# Fitting a nanobody to the methyltransferase RsmD

The site on 16S rRNA (guanine(966)-N(2))-methyltransferase RsmD, from the Terrabacteria group, posed a problem of mixed chemistry. Acidic, basic and hydrophobic side chains lay close together, largely on loops, so a binder residue that suited one neighbor could conflict with the next. All structures and binding effects described here were computed, not measured.

Target sequence: MRIIAGKYRSRKLSTLEGLSTRPTLDQVKEAIFNSLGGYLVDMNILDVFGGSGALSLEAISRGARHSTILDSNFAAIEIIKKNASSLGVEEQLTIIHGTYNSILKKLIKEKYDIVFLDPPFRMKVIDELCIFLMENDMIAIGGYIVCEYPKEDIVQKDYDGYRIKLCRRYASSEILILEREN

Starting nanobody: QVQLVESGGGLVQAGGSLRLSCAASGSTSGFSSMGWYRQAPGKERELVAAIRSDGSTIYADSVKGRFTISRDNAKNTVYLQMNSLKPEDTAVYYCNFGRRVRDGGRSSLQRYWGKGTPVTVSS

Residues are numbered sequentially along each chain, not by an antibody scheme. Each step made replacements in the incumbent, the best nanobody so far, and was compared with it.

## 1. S108T+R111W

The pair S108T+R111W scored far below the incumbent. In CDR3, S108 had rested against target K111, and R111 against target M43. The variant gave no reliable pose, and neither replacement could be blamed individually.

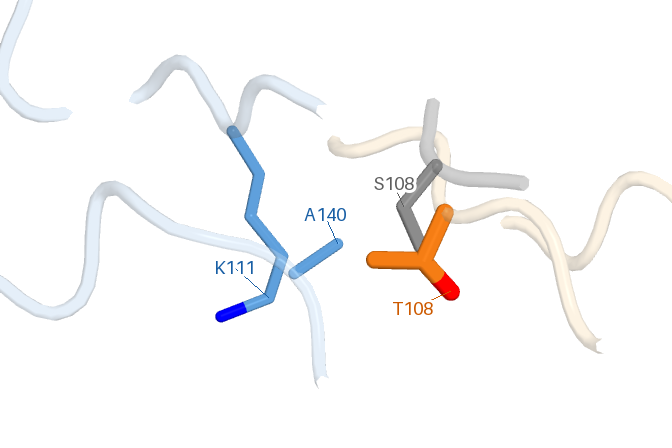
S108T near target K111 and A140, with the old side chain gray, the new one orange and target residues blue. In every panel, a dashed line is a polar contact in that particular model; the description keeps to bonds found in a majority of the models.

## 2. R106I

With R106I, predicted affinity fell. This CDR3 arginine had lain along target K109, E110 and K111, hydrogen-bonded to the backbone of E110 and D137, and formed a salt bridge with D137. Isoleucine kept only the K111 contact, suggesting that the polar bonds had outweighed any repulsion from that lysine.

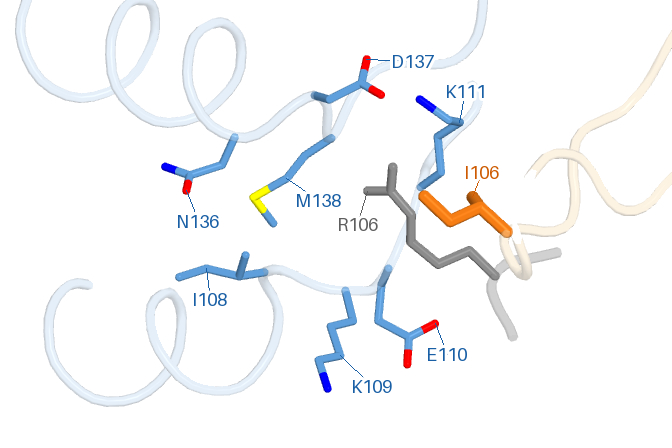
R106I beside target K109, E110, K111 and D137.

## 3. S33D+Y59M

Computed binding went down with S33D+Y59M. The new CDR1 aspartate leaned on target V41 but brought negative charge near target D42, a possible penalty. In CDR2, methionine only grazed target Y39, as tyrosine had. The framework also lost its salt bridge to target K165 and its backbone bond to G37.

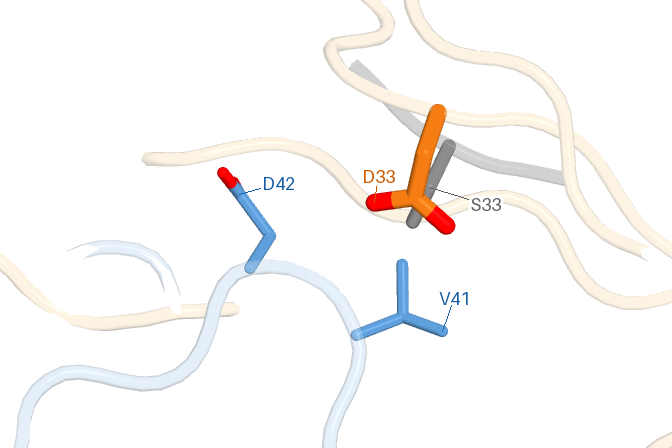
S33D with target V41 and D42.

## 4. L109T

L109T was predicted to be deleterious. The CDR3 leucine had nestled against target M43 while its backbone bonded to target D113. Threonine, shorter and more polar, kept neither contact. Hydrogen bonds from binder S32 and R100 to target D42 also vanished, so leucine may have steadied its surroundings.

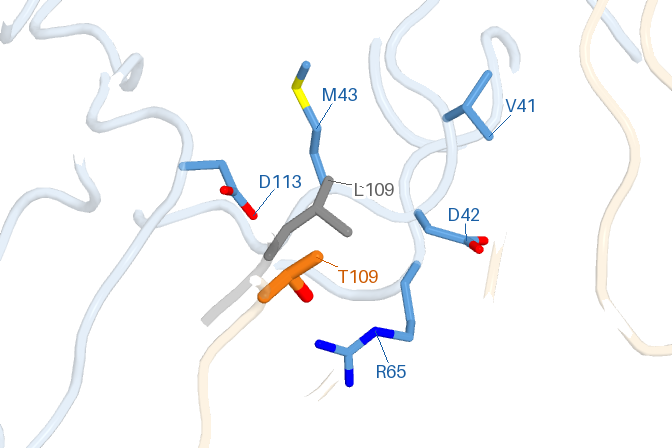
L109T among target D42, M43 and D113.

## 5. S32E+S107T

Predicted affinity was far lower for S32E+S107T, and no dependable pose emerged. S32 in CDR1 had hydrogen-bonded to target D42, whereas S107 in CDR3 had only brushed the target. Losing that bond might have mattered, but the two effects could not be separated.

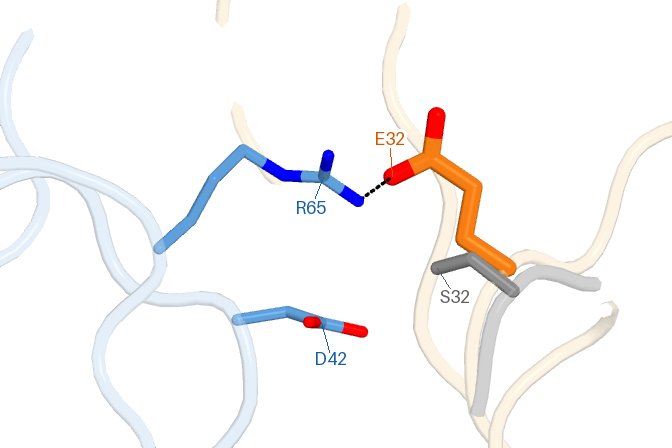
S32E near target D42 and R65.

## 6. S107I

S107I scored below the incumbent. Like serine, isoleucine hardly engaged the target, but neighboring binder residues lost contacts: R106 with the target's E110 backbone, L109 with D113, and R111 with M43. A branched side chain may have disturbed the loop's shape.

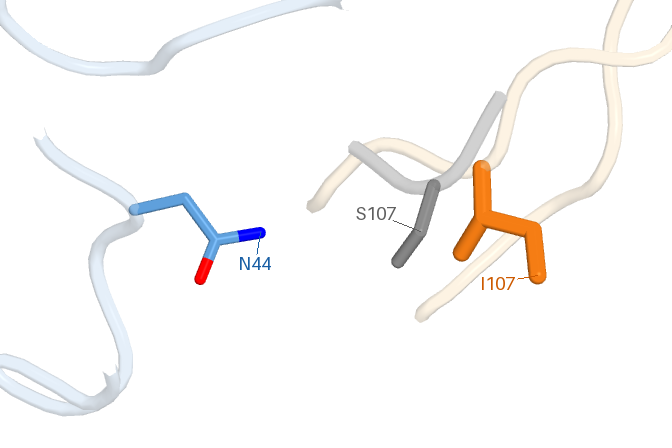
S107I beside target N44.

## 7. S32G+R100Y

Computed binding went down sharply with S32G+R100Y, and the complex could not be modelled with confidence. Glycine removed the hydroxyl that had bonded to target D42. Tyrosine displaced a CDR3 arginine that had bonded to the D42 backbone and paired with target D113. Either loss could have contributed.

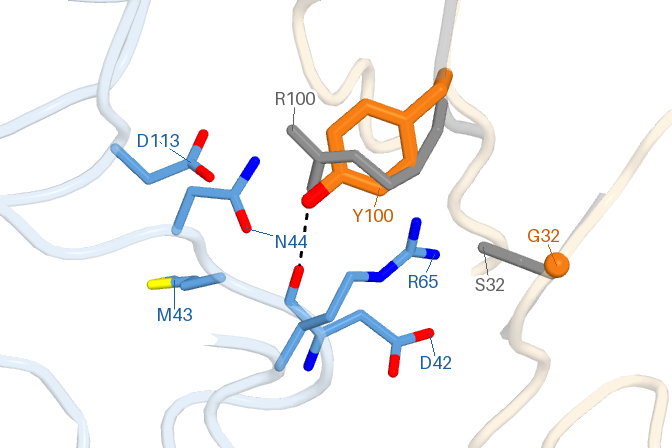
R100Y and S32G around target D42, R65 and D113.

## 8. L109F

For L109F, predicted affinity fell steeply. Leucine had contacted target M43 and D113, while phenylalanine left no credible pose. Together with threonine, this suggested that the position needed leucine's size and shape as well as its hydrophobicity.

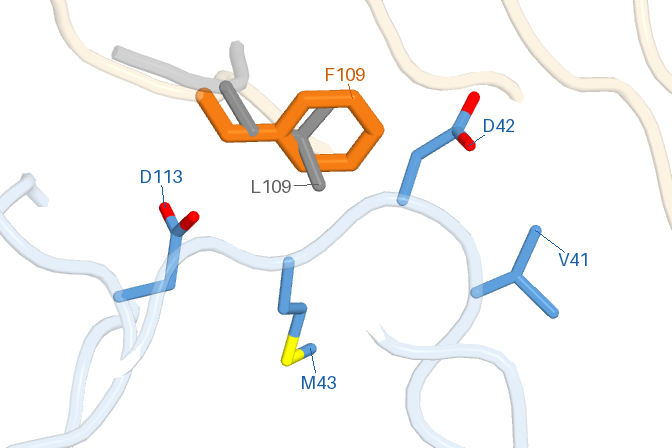
L109F near target M43 and D113.

## 9. R52L

R52L was predicted to be beneficial and became the incumbent. The CDR2 arginine had formed a salt bridge with target D42 and a hydrogen bond to the target's G63 backbone, whereas leucine only skimmed V41 and G63. Meanwhile, binder S33 settled against D42 and R100 against target N44. The contacts did not clearly explain the gain, though burying arginine may have cost more than its bonds repaid.

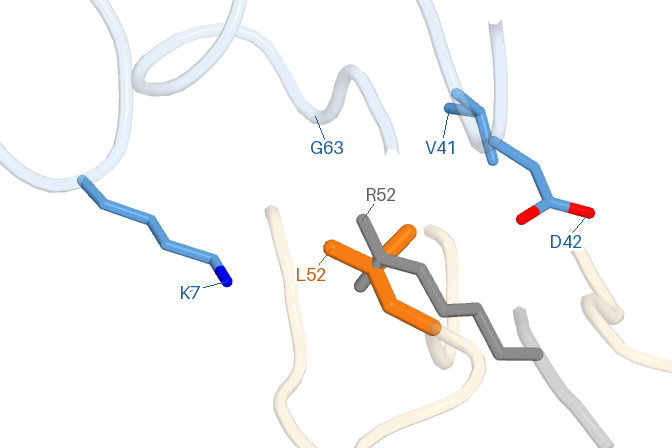
R52L with target K7, V41, D42 and G63.

## 10. A50G

Predicted affinity was lower with A50G. The alanine's methyl group in CDR2 had rested on target V41, and glycine made no lasting contact. New packing by binder L52 and I58 apparently did not make up for this small hydrophobic fit.

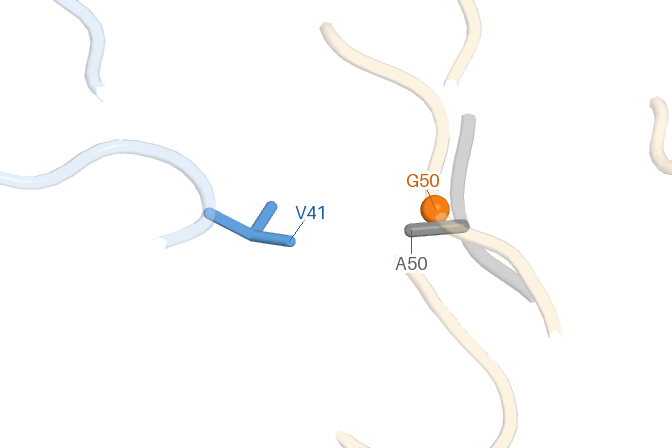
A50G next to target V41.

## 11. R100N

R100N scored far below the incumbent. Asparagine hydrogen-bonded to target R65 and removed a like-charge pairing with it, but gave up the D113 salt bridge, the D42 backbone bond and packing on target N44 and R65. Arginine's reach and charge probably mattered more than the repulsion.

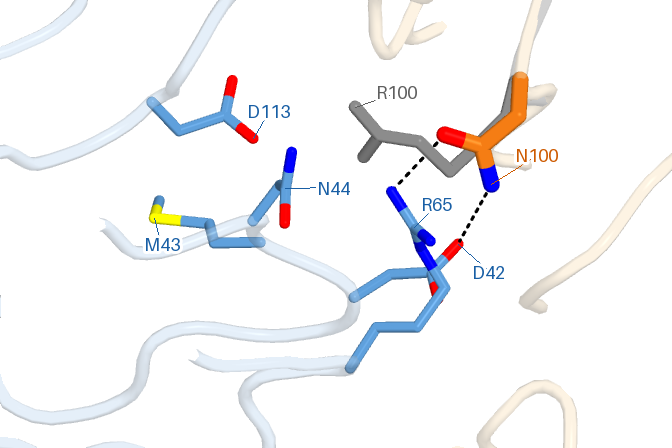
R100N among target D42, N44, R65 and D113.

## 12. Y59I

Y59I was predicted to be roughly neutral and was not kept. Both side chains made only glancing contact with target Y39, consistent with a peripheral CDR2 position.

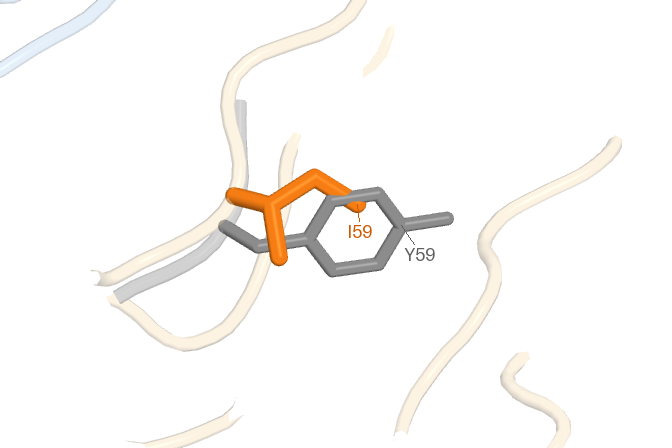
Y59I, with no target residue near enough to be drawn.

## 13. S33E

With S33E, computed binding went down steeply. Serine had sat against target D42, and glutamate produced no trustworthy pose. A larger, acidic side chain could have both crowded and repelled that aspartate.

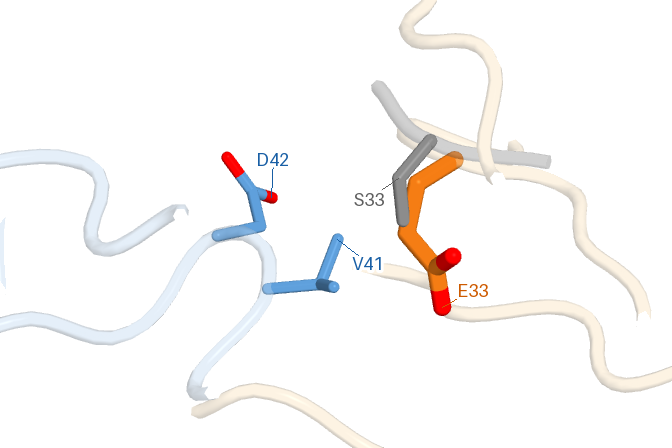
S33E near target V41 and D42.

## 14. S32Y+L52V

Predicted affinity fell a long way with S32Y+L52V. Tyrosine lost the serine's bond to target D42 and found no stable partner, while valine, like leucine, touched the target only lightly. Binder S53 picked up a bond to D42, evidently without compensating. Again, neither replacement was isolated.

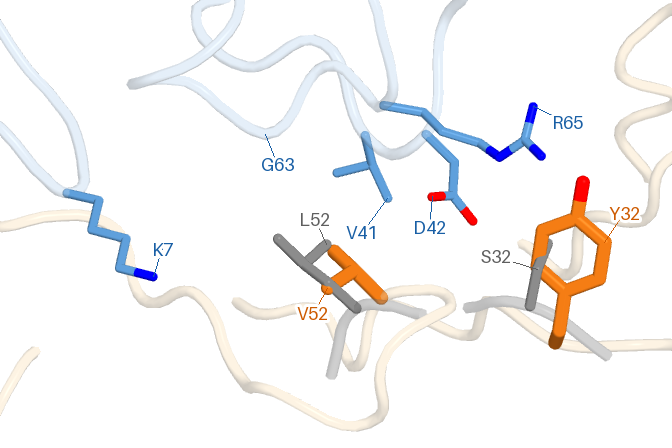
L52V and S32Y with target V41, D42, G63 and R65.

## 15. S108V

S108V scored above the incumbent and was carried forward. By then, this CDR3 serine had no persistent target contact. Valine just reached target K111, and binder L52 gained packing on target K7 and G63. So faint a contact explained little, and the benefit may have been indirect. It also cast doubt on blaming the similarly shaped threonine in step 1.

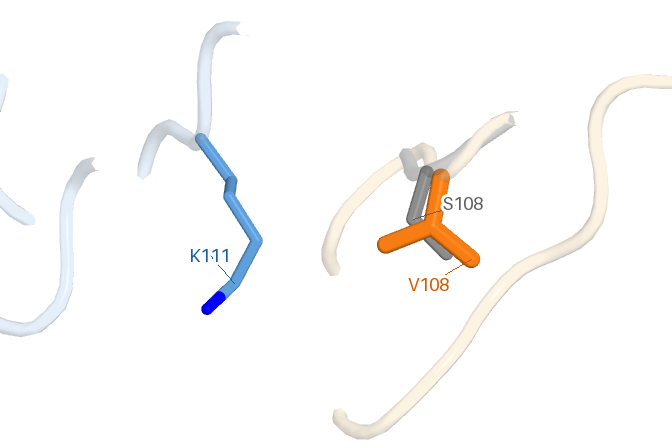
S108V beside target K111.

## 16. S33K+R111N

S33K+R111N was predicted to be strongly deleterious. Lysine moved from the serine's contact with target D42 to V41, forming no salt bridge. Asparagine lost the bond that binder R111 had been making to the V41 backbone. Charge reversal at position 33 thus brought no rescue, though the second replacement clouded that reading.

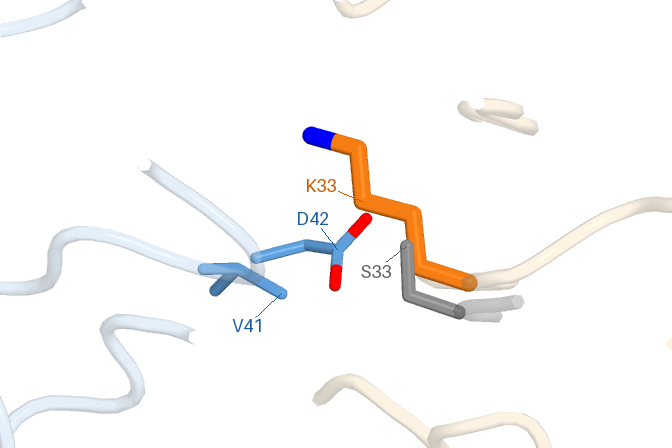
S33K with target V41 and D42.

## 17. D103Y+G105S

Predicted affinity rose with D103Y+G105S, and both replacements were kept. Neither CDR3 position had held a steady contact before. Now tyrosine lay against target K111, whose long aliphatic stem can suit an aromatic ring, and serine bonded to target E110 through both backbone and side chain.

The pose also shifted. Binder L52 lost its packing, while framework E44 regained target S35 and K165, and L47 regained the G37 backbone. The credit could not be divided between the replacements.

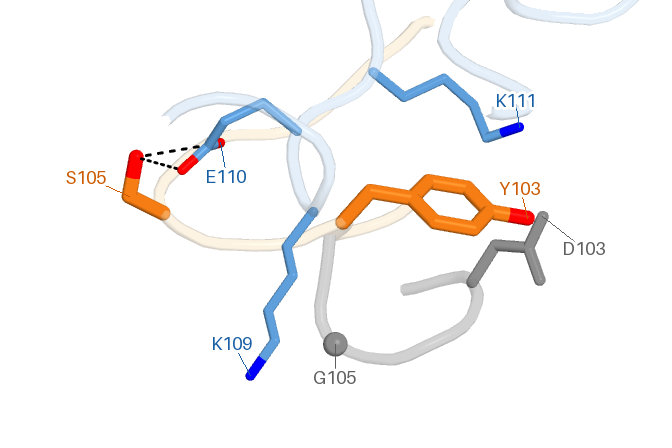
D103Y and G105S near target K109, E110 and K111, with the old binder superimposed on the new pose.

## The resulting nanobody

The best design overall carried R52L+D103Y+G105S+S108V. Its predicted affinity was far higher than that of the start, and its interface was modelled with confidence.

Final sequence: QVQLVESGGGLVQAGGSLRLSCAASGSTSGFSSMGWYRQAPGKERELVAAILSDGSTIYADSVKGRFTISRDNAKNTVYLQMNSLKPEDTAVYYCNFGRRVRYGSRSVLQRYWGKGTPVTVSS

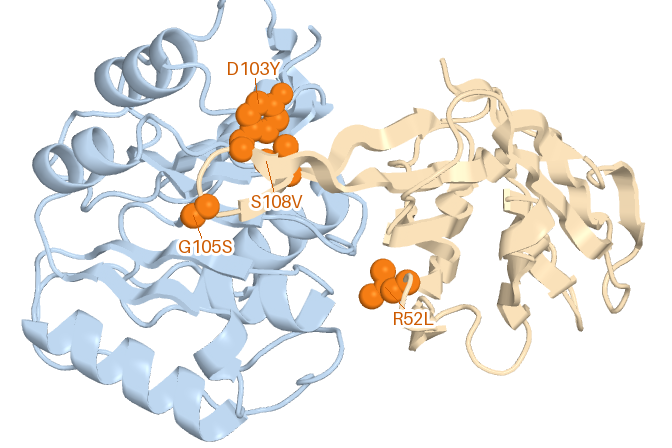
The whole final complex, with the target pale blue, the binder pale orange and side chains that differ from the start as orange spheres.

## What this target wants from a binder

The predictions favored hydrophobic cover for target Y39 and V41, supplied by binder L47 and I58, with the methyl of A50 on V41. Framework acids E44 and D61 paired with target K165 and R9, although they were never varied.

Around target D42, the favored binder residues were a long cation, R100, which ended in a salt bridge with it, and small serines at 32 and 33. The evidence for S32 came only from paired replacements. Leucine was preferred to arginine at 52, so a salt bridge alone did not justify a charge.

In CDR3, the predictions favored leucine at 109, finally packed on target D42 and backbone-bonded to D113. Valine suited 108, ending against target K111, Y112, D113 and A140. Y103 and S105 together engaged target K111 and E110. Binder R106 and R111 ended with hydrogen bonds to target H66 and the G142 backbone, though R111 was never changed alone.

The predictions disfavored larger or charged side chains at binder positions 32 and 33, glycine at 50, asparagine at 100, isoleucine at 106 or 107, and threonine or phenylalanine at 109.